Engineer: What is the target, and where does the binder sit?

Analyst: It is a glutathione S-transferase from Cellvibrionaceae. The site is a patch of helices and loops with both acidic and basic side chains.

Engineer: Here is the target: MAELTLVIGNKNYSSWSLRAWLYLKLNDIAFDEIRLPLDTHQFQQEIYSYSPSGRVPALLHGKVRVWDSMAIIEYVYRNFPDSANWPKDPVVQGLAMSAVMEMHAGFPELRKHYPMNCRKVPFKAPLRGRAEQDLARLEALWHSLLDASGGPWLGGQIGIVDAYFAPVAMRIHTYQLPVSDRCMAYVEQVLSLPAMQAWIADAEQEVETVTADEWQD

And the starting 71-residue minibinder: RRRPTWEDLERFARRNGLDDLSFISREEFDEASEDNPEEVELALARLRRRVYDWDYSPAGEADLFRRELEE

In silico complex, binder last:
């Protein structure tokens, strides 16, 4: 029985669940999973027994309940020694923290028009809405991070910032969104992680459909 | 608060740059509005998820979201 339990949505669709899940996997932290399929009566009836916000992911640690992907990551970093962290160089660290919070709160056109869908066969999607603006901002963030850190991961060594942007890597891959060769190389690096491959394999076994997250012609 | 109508959902979708509501069944929504209020909550959750990309249950936020639909 693991000390931690992570409550997640569908692996095929839940980008917020992936952020926390991937962080735990990257640090080899043992945890049990409770999976609540989004867009179901089960989710609505059960989620508040785990999370006061009514959202996934949620972390259960004894009597402690933590909700929100960033709060979960911060809680784990503070309470589990040797967890991967923010970059130590203050210049890179400040940029990484800012980029994560920008990803947390922003990129509405990218999120709205290109929902995460791990099992969808990749295809070249048309650009919709103002997604070009979000992609340009994303590229600027990734280039700045890679320049400041020296790579190969956004903060230099793999860590919090890479877990936070992993769902974007999946969106870029699935919809073949136009980004620089440098950004595409980073996408491929993220998707090659054993933990990402495990998440995708699990997602491919899921049968539920969340219509709000399916591509609409 | 009054129950949302399909017109409320369409107006909200347009304000948020969505051309249609094809990810929600109108027939299920209309049936639910009369007979099964929990299906209304699922439809609202689908709309919130599409617009905001948040993995959430509507139960704790239903009144606030209904106010947004009315505007």
């Amino acid at each position: 029985m693991a000390e931690l339990t992570l409550v997640i949505g569908n692996k095929n669709y839940s980008s917020w669940s992936l952020r926390a899940w991937l962080y735990l996997k990257l640090n080899d932290i043992a945890f049990d999973e409770i999976r609540l399929p989004l867009d179901t009566h089960q989710f609505q009836q059960e989620i508040y027994s785990y999370s006061p916000s009514g959202r996934v992911p949620a972390l259960l640690h004894g009597k402690v309940r933590v909700w929100d992907s960033m709060a979960i990551i911060e809680y784990v970093y503070r309470n589990f020694p040797d967890s991967a962290n923010w970059p130590k160089d203050p210049v890179v660290q400040g940029l990484a923290m800012s980029a994560v919070m920008e990803m947390h709160a922003g990129f509405p056109e990218l999120r709205k028009h290109y929902p995460m869908n791990c099992r969808k066969v990749p295809f070249k999607a048309p650009l919709r809405g103002r997604a070009e603006q979000d992609l340009a901002r994303l590229e600027a963030l990734w280039h700045s991070l890679l320049d400041a850190s020296g790579g190969p991961w956004l903060g230099g060594q793999i860590g919090i910032v890479d877990a936070y942007f992993a769902p974007v890597a999946m969106r870029i891959h699935t919809y073949q969104l136009p980004v620089s060769d440098r950004c595409m190389a980073y996408v491929e690096q993220v998707l090659s992680l054993p933990a990402m491959q495990a998440w995708i394999a699990d997602a491919e076994q899921e049968v539920e459909t969340v219509t709000a997250d399916e591509w609409q012609d | 608060r009054r129950r949302p109508t399909w017109e409320d959902l369409e107006r909200f979708a347009r304000r948020n740059g969505l051309d249609d509501l094809s990810f929600i069944s109108r027939e299920e929504f209309d049936e639910a509005s009369e007979d099964n209020p929990e299906e209304v909550e699922l439809a609202l959750a689908r709309l919130r998820r599409r617009v905001y990309d948040w993995d959430y249950s509507p139960a704790g936020e239903a009144d606030l979201f209904r106010r947004e639909l009315e505007e």

Analyst: Every structure and binding effect here is computed, and none has been tested experimentally. Each step mutates the parent, the best design so far.

Engineer: What about S22G, S25D and Y56A in the binder's loops, with Y52F in helix 3?

Analyst: Predicted binding is weaker. In the parent, S22 hydrogen-bonds to target Q216 and Y56 rests against target R55. Glycine and alanine could trim those contacts, but the variant's placement is too uncertain to tell.

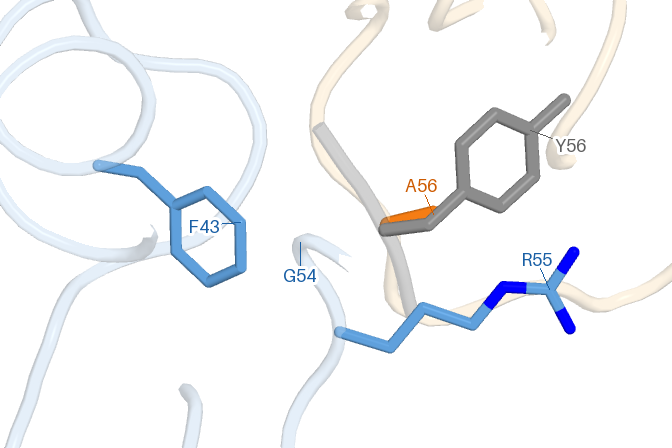
Y56A near target F43, G54 and R55, with the old side chain gray, the new one orange and target residues blue. Here and below, any dashes link polar atoms that lie close in one sampled model; the text counts only contacts that most of the models share.

Engineer: Next, E28A in helix 2, R46Q and V51L in helix 3, and W54D in the following loop?

Analyst: Computed binding goes up sharply, making this the parent. W54 only grazes the target, whereas D54 forms a salt bridge with target R55, a plausible source of the gain. Q46 stays against target D39 without arginine's salt bridge. L51, like valine, brushes target K112, and A28 makes no lasting contact. No mutation is isolated.

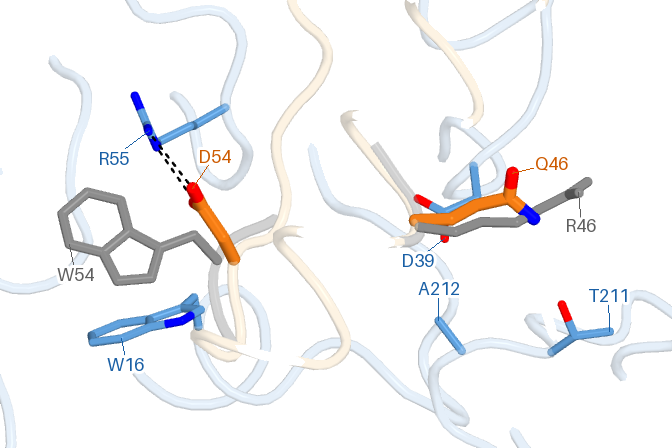
R46Q and W54D among target W16, D39, R55, T211 and A212.

Engineer: And L18N and F23A in a loop, with L42M and R49H in helix 3?

Analyst: That is a far poorer predicted binder, with no reliable placement. The parent's F23 lies against target T211 and A212, and its R49 bridges to target D39 and D213. Alanine lacks the ring, and histidine is shorter and mostly neutral, so either could matter.

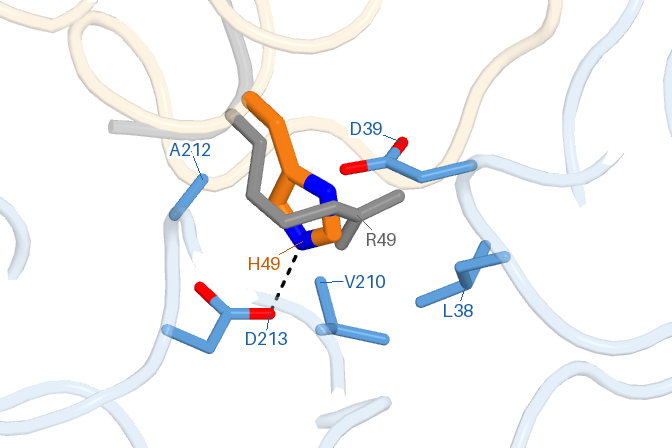
R49H near target L38, D39 and D213.

Engineer: What do E41Y, R49D and L51Q do in helix 3?

Analyst: They are predicted to be highly damaging, and the binder's position becomes uncertain. Aspartate at 49 would face the target acids that arginine pairs with, suggesting repulsion. Tyrosine may also disturb binder E41's hydrogen bond to target Q44.

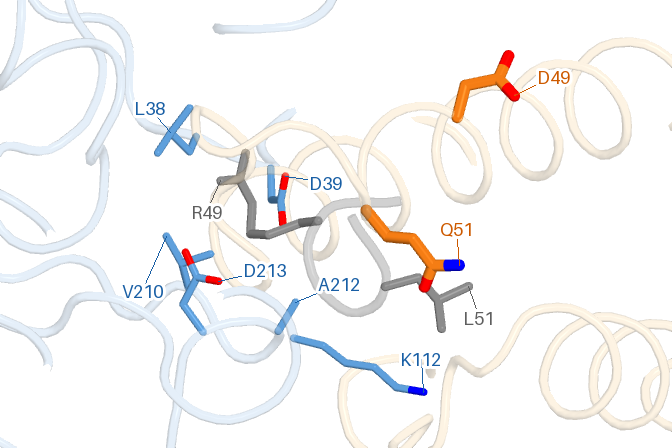
R49D and L51Q, laid onto the parent's pose, near target D39, K112 and D213.

Engineer: How about F23L and S57Y in loops, plus R48D and R50M in helix 3?

Analyst: The variant scores far below the parent in predicted binding and has no dependable pose. Methionine cannot reproduce R50's hydrogen bonds to target Q216 and the K112 backbone. Tyrosine may crowd the spot where S57 meets target F43 and G54. Any benefit from replacing R48, near the similarly charged target R55, is hidden.

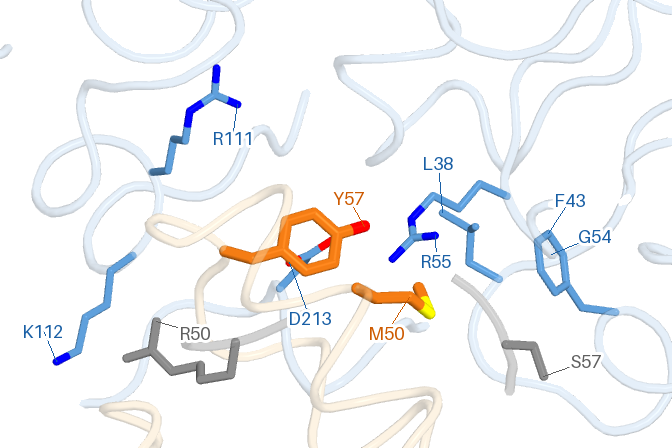
S57Y and R50M, laid onto the parent's pose, near target F43, G54 and K112.

Engineer: Then Y56A in the loop, with G60L and E61K in helix 4?

Analyst: This set is predicted to be advantageous and becomes the parent. K61 gains a salt bridge to target D39, which would repel glutamate. L60 lightly touches target Y48, S53 and R55, and A56 still meets target R55. The new charge pair may help, and the ring at 56 appears dispensable here.

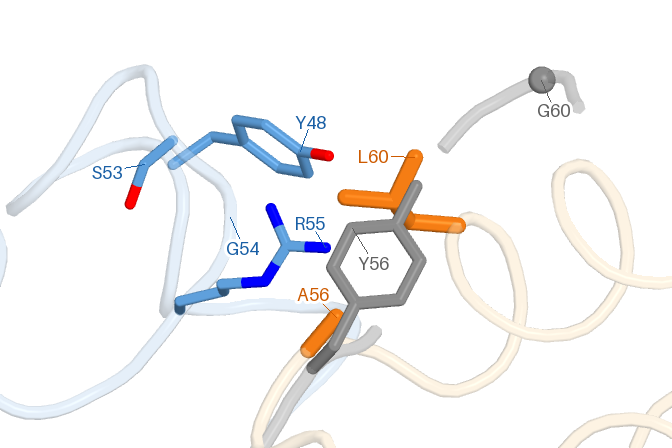
Y56A and G60L beside target Y48, S53, G54 and R55.

Engineer: What follows from Y52F, D54W and A56G, at helix 3's end and just beyond?

Analyst: Computed binding goes down steeply. W54 leans on target R55 but forms no salt bridge, supporting a role for the acid. G56 makes only faint contacts and may loosen the loop, while F52 loses tyrosine's light touch on target R111.

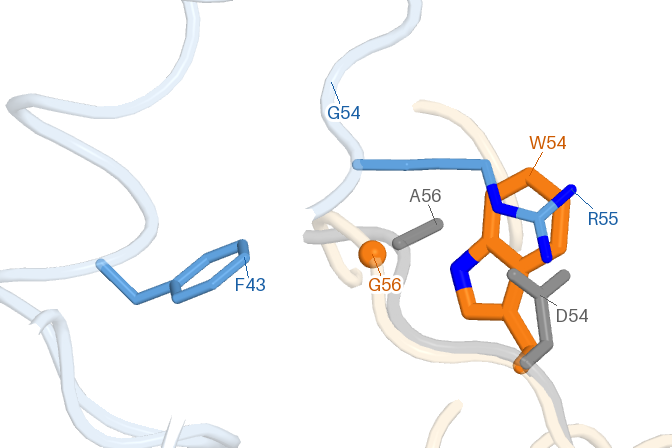
A56G and D54W near target F43, G54 and R55.

Engineer: And A45E and L51I in helix 3, with D54S?

Analyst: Predicted binding is much weaker, and no trustworthy pose emerges. Serine removes the charge that pairs with target R55, and E45 would put an acid beside target D39. Branched isoleucine might also alter L51's fit against target K112.

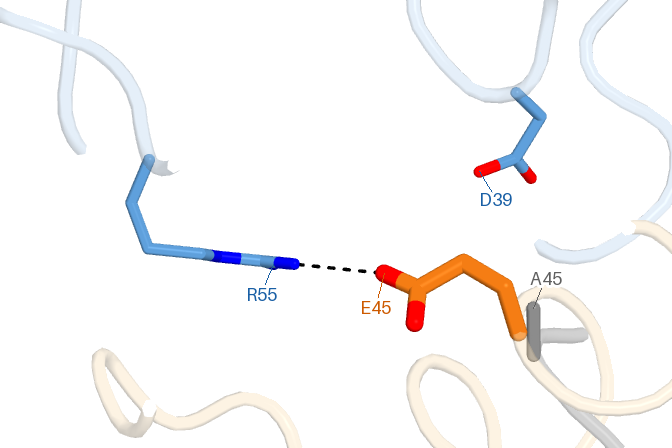
A45E with target D39 and R55.

Engineer: What of A45Y and R50W in helix 3, plus P58V in helix 4?

Analyst: They make a much poorer predicted binder, whose placement is unresolved. Tryptophan is unlikely to preserve R50's hydrogen bonds to the target backbone at K112 and A212. Tyrosine adds bulk near target D39, and valine replaces a rigid proline nestled against target D39 and Q44.

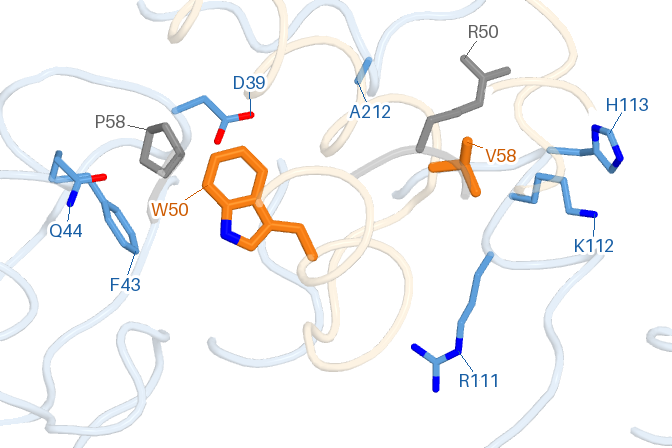
R50W and P58V, laid onto the parent's pose, near target D39, Q44, K112 and A212.

Engineer: Suppose helix 3 takes E38Q, Q46N, R49L and L51M?

Analyst: Computed binding falls a long way, leaving the pose in doubt. Leucine can supply neither R49's salt bridge to target D213 nor its hydrogen bond to the target's Y13 backbone. Asparagine may be too short for Q46's bond to target T211.

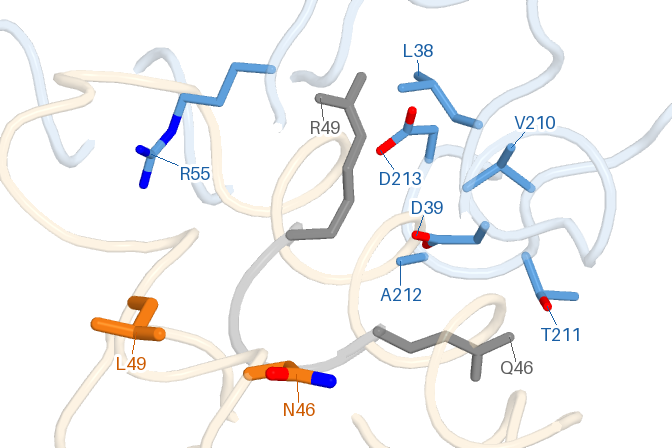
R49L and Q46N, laid onto the parent's pose, near target D39, T211 and D213.

Engineer: How do Q46A, D54W, A56D and L60E fare, from helix 3 through helix 4?

Analyst: The combination is predicted to be severely damaging, with no settled pose. It removes the binder's amide at 46 and acid at 54. The new acids at 56 and 60, though near target R55 in the parent's arrangement, apparently do not compensate.

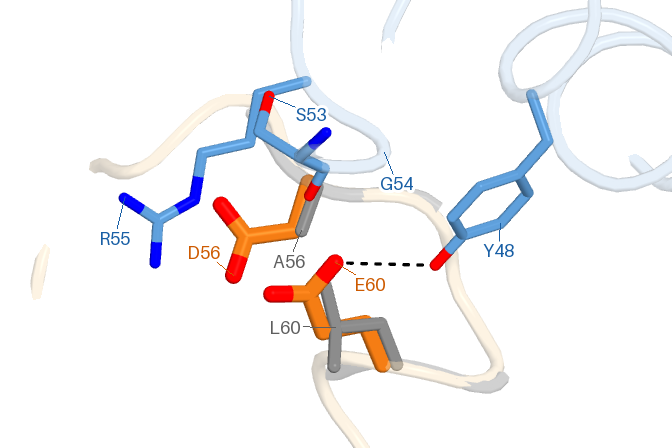
A56D and L60E near target Y48, S53, G54 and R55.

Engineer: What about F12Y, E34R and R66F, in helices 1, 2 and 4?

Analyst: Predicted binding is stronger, so these are carried forward. None of these positions holds a steady target contact, before or after. Elsewhere, binder E38 and L42 settle against target H41, while binder L18 leaves target K112. The contacts don't clearly explain the gain.

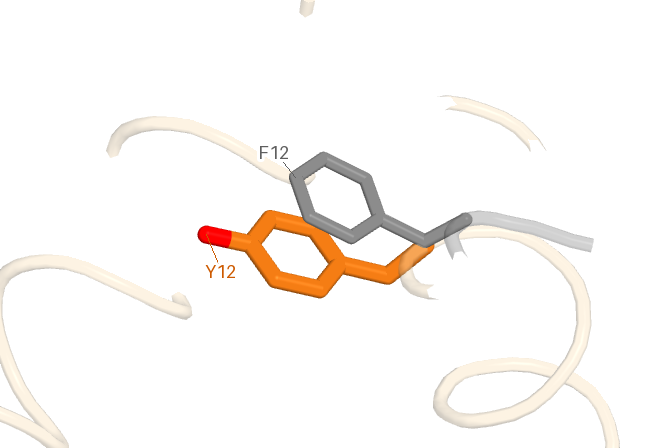
F12Y, with no target residue close enough to draw.

Engineer: And Q46S and L51V in helix 3, with A56L?

Analyst: This scores below the parent in predicted binding. Q46 hydrogen-bonds to target D39 and the target backbone at T211 and A212, whereas serine only skims them, presumably lacking the reach. V51 has less contact with target K112. L56 still meets target R55, but binder D54 loses its salt bridge there.

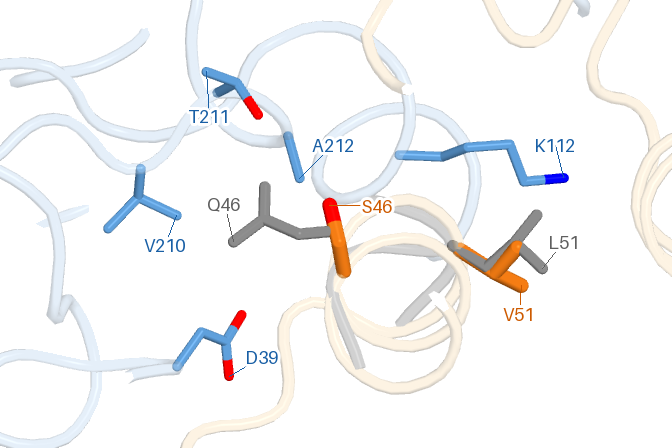
Q46S and L51V near target D39, K112, T211 and A212.

Engineer: What happens with binder mutations E39D and A45Y in helix 3, and D55E and A56K in the loop?

Analyst: Computed binding drops heavily, and the pose is unreliable. The parent's D55 hydrogen-bonds to target S14 and tucks against target W16, L38 and V56, where a longer acid may fit differently. K56 would put positive charge beside target R55.

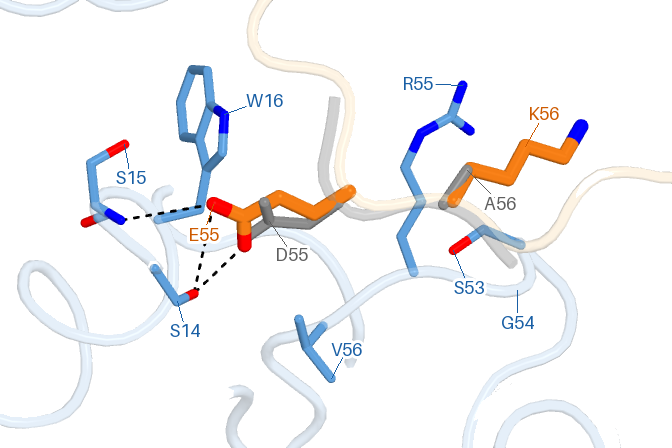
D55E and A56K near target S14, W16, R55 and V56.

Engineer: How about E38R, A45V and R49Y, all in helix 3?

Analyst: Predicted binding is far weaker, without a credible pose. Tyrosine gives up R49's charge pairing with target D213, and arginine may upset binder E38's contact with target H41. Every replacement of R49 or A45 accompanies a large predicted loss, though always alongside other mutations.

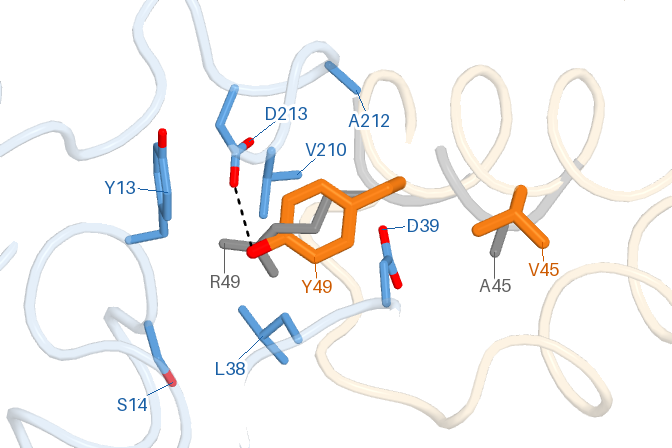
R49Y and A45V near target Y13, D39 and D213.

Engineer: And Q46R in helix 3, with F23Y and D55E in loops?

Analyst: The result is a far poorer predicted binder. R46 stays against target D39 but lacks glutamine's hydrogen bonds, a possible cause. Y23 keeps phenylalanine's contacts. E55 keeps its bond to target S14 and adds bonds to the target backbone at S15 and W16, so extra contacts don't guarantee a predicted gain.

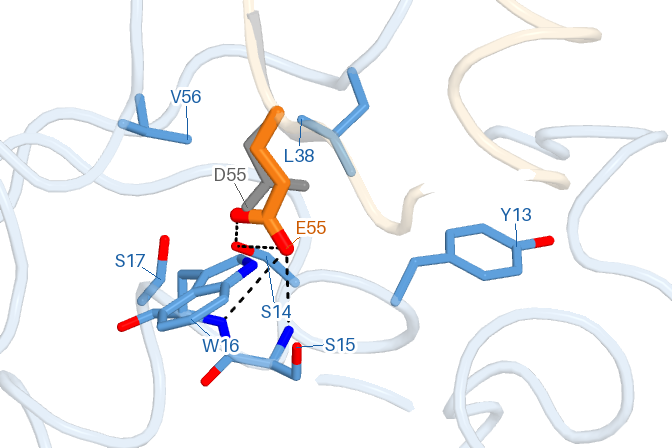
D55E among target S14, S15, W16, L38 and V56.

Engineer: Which design is best overall?

Analyst: The one combining E28A, R46Q, V51L and W54D with Y56A, G60L and E61K, then F12Y, E34R and R66F. Its predicted binding is far stronger than the start's, and its interface is confidently modeled.

The final sequence: RRRPTWEDLERYARRNGLDDLSFISREAFDEASRDNPEEVELALAQLRRRLYDDDASPALKADLFFRELEE

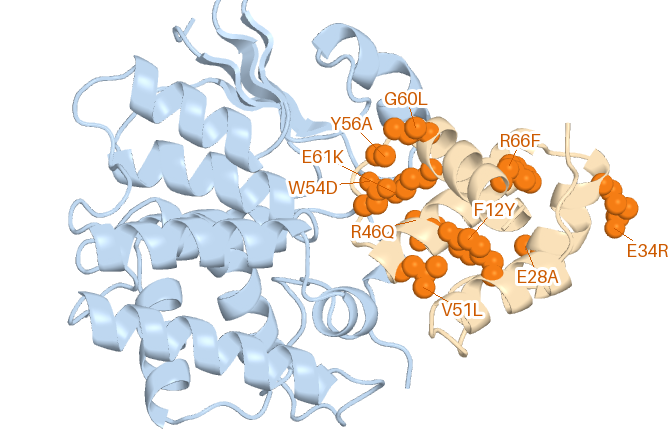
The final complex, target pale blue and binder pale orange, with side chains that differ from the start as orange spheres.

Engineer: So what does this target want from a binder?

Analyst: The predictions favor matched charges and polar groups with the right reach, though grouped mutations leave each position's role an inference. In helix 3, they favor Q46 bonding to target D39 and nearby backbone, R49 pairing with target D213, and R50 bonding to the target's K112 backbone.

The following loop presents acids: D53, never varied, to target R111 and R171, D54 to target R55, and D55 to target S14. Small A56 and S57 come next, then K61 pairs with target D39. Nonpolar contact comes from F23 on target T211 and A212, L42 on target T40 and H41, and L51 on target K112.

The predictions argue against replacing the binder's arginines at 49 and 50, removing its acid at 54, lengthening its acid at 55, enlarging its alanine at 45, or exchanging its glutamine at 46 for shorter side chains or arginine.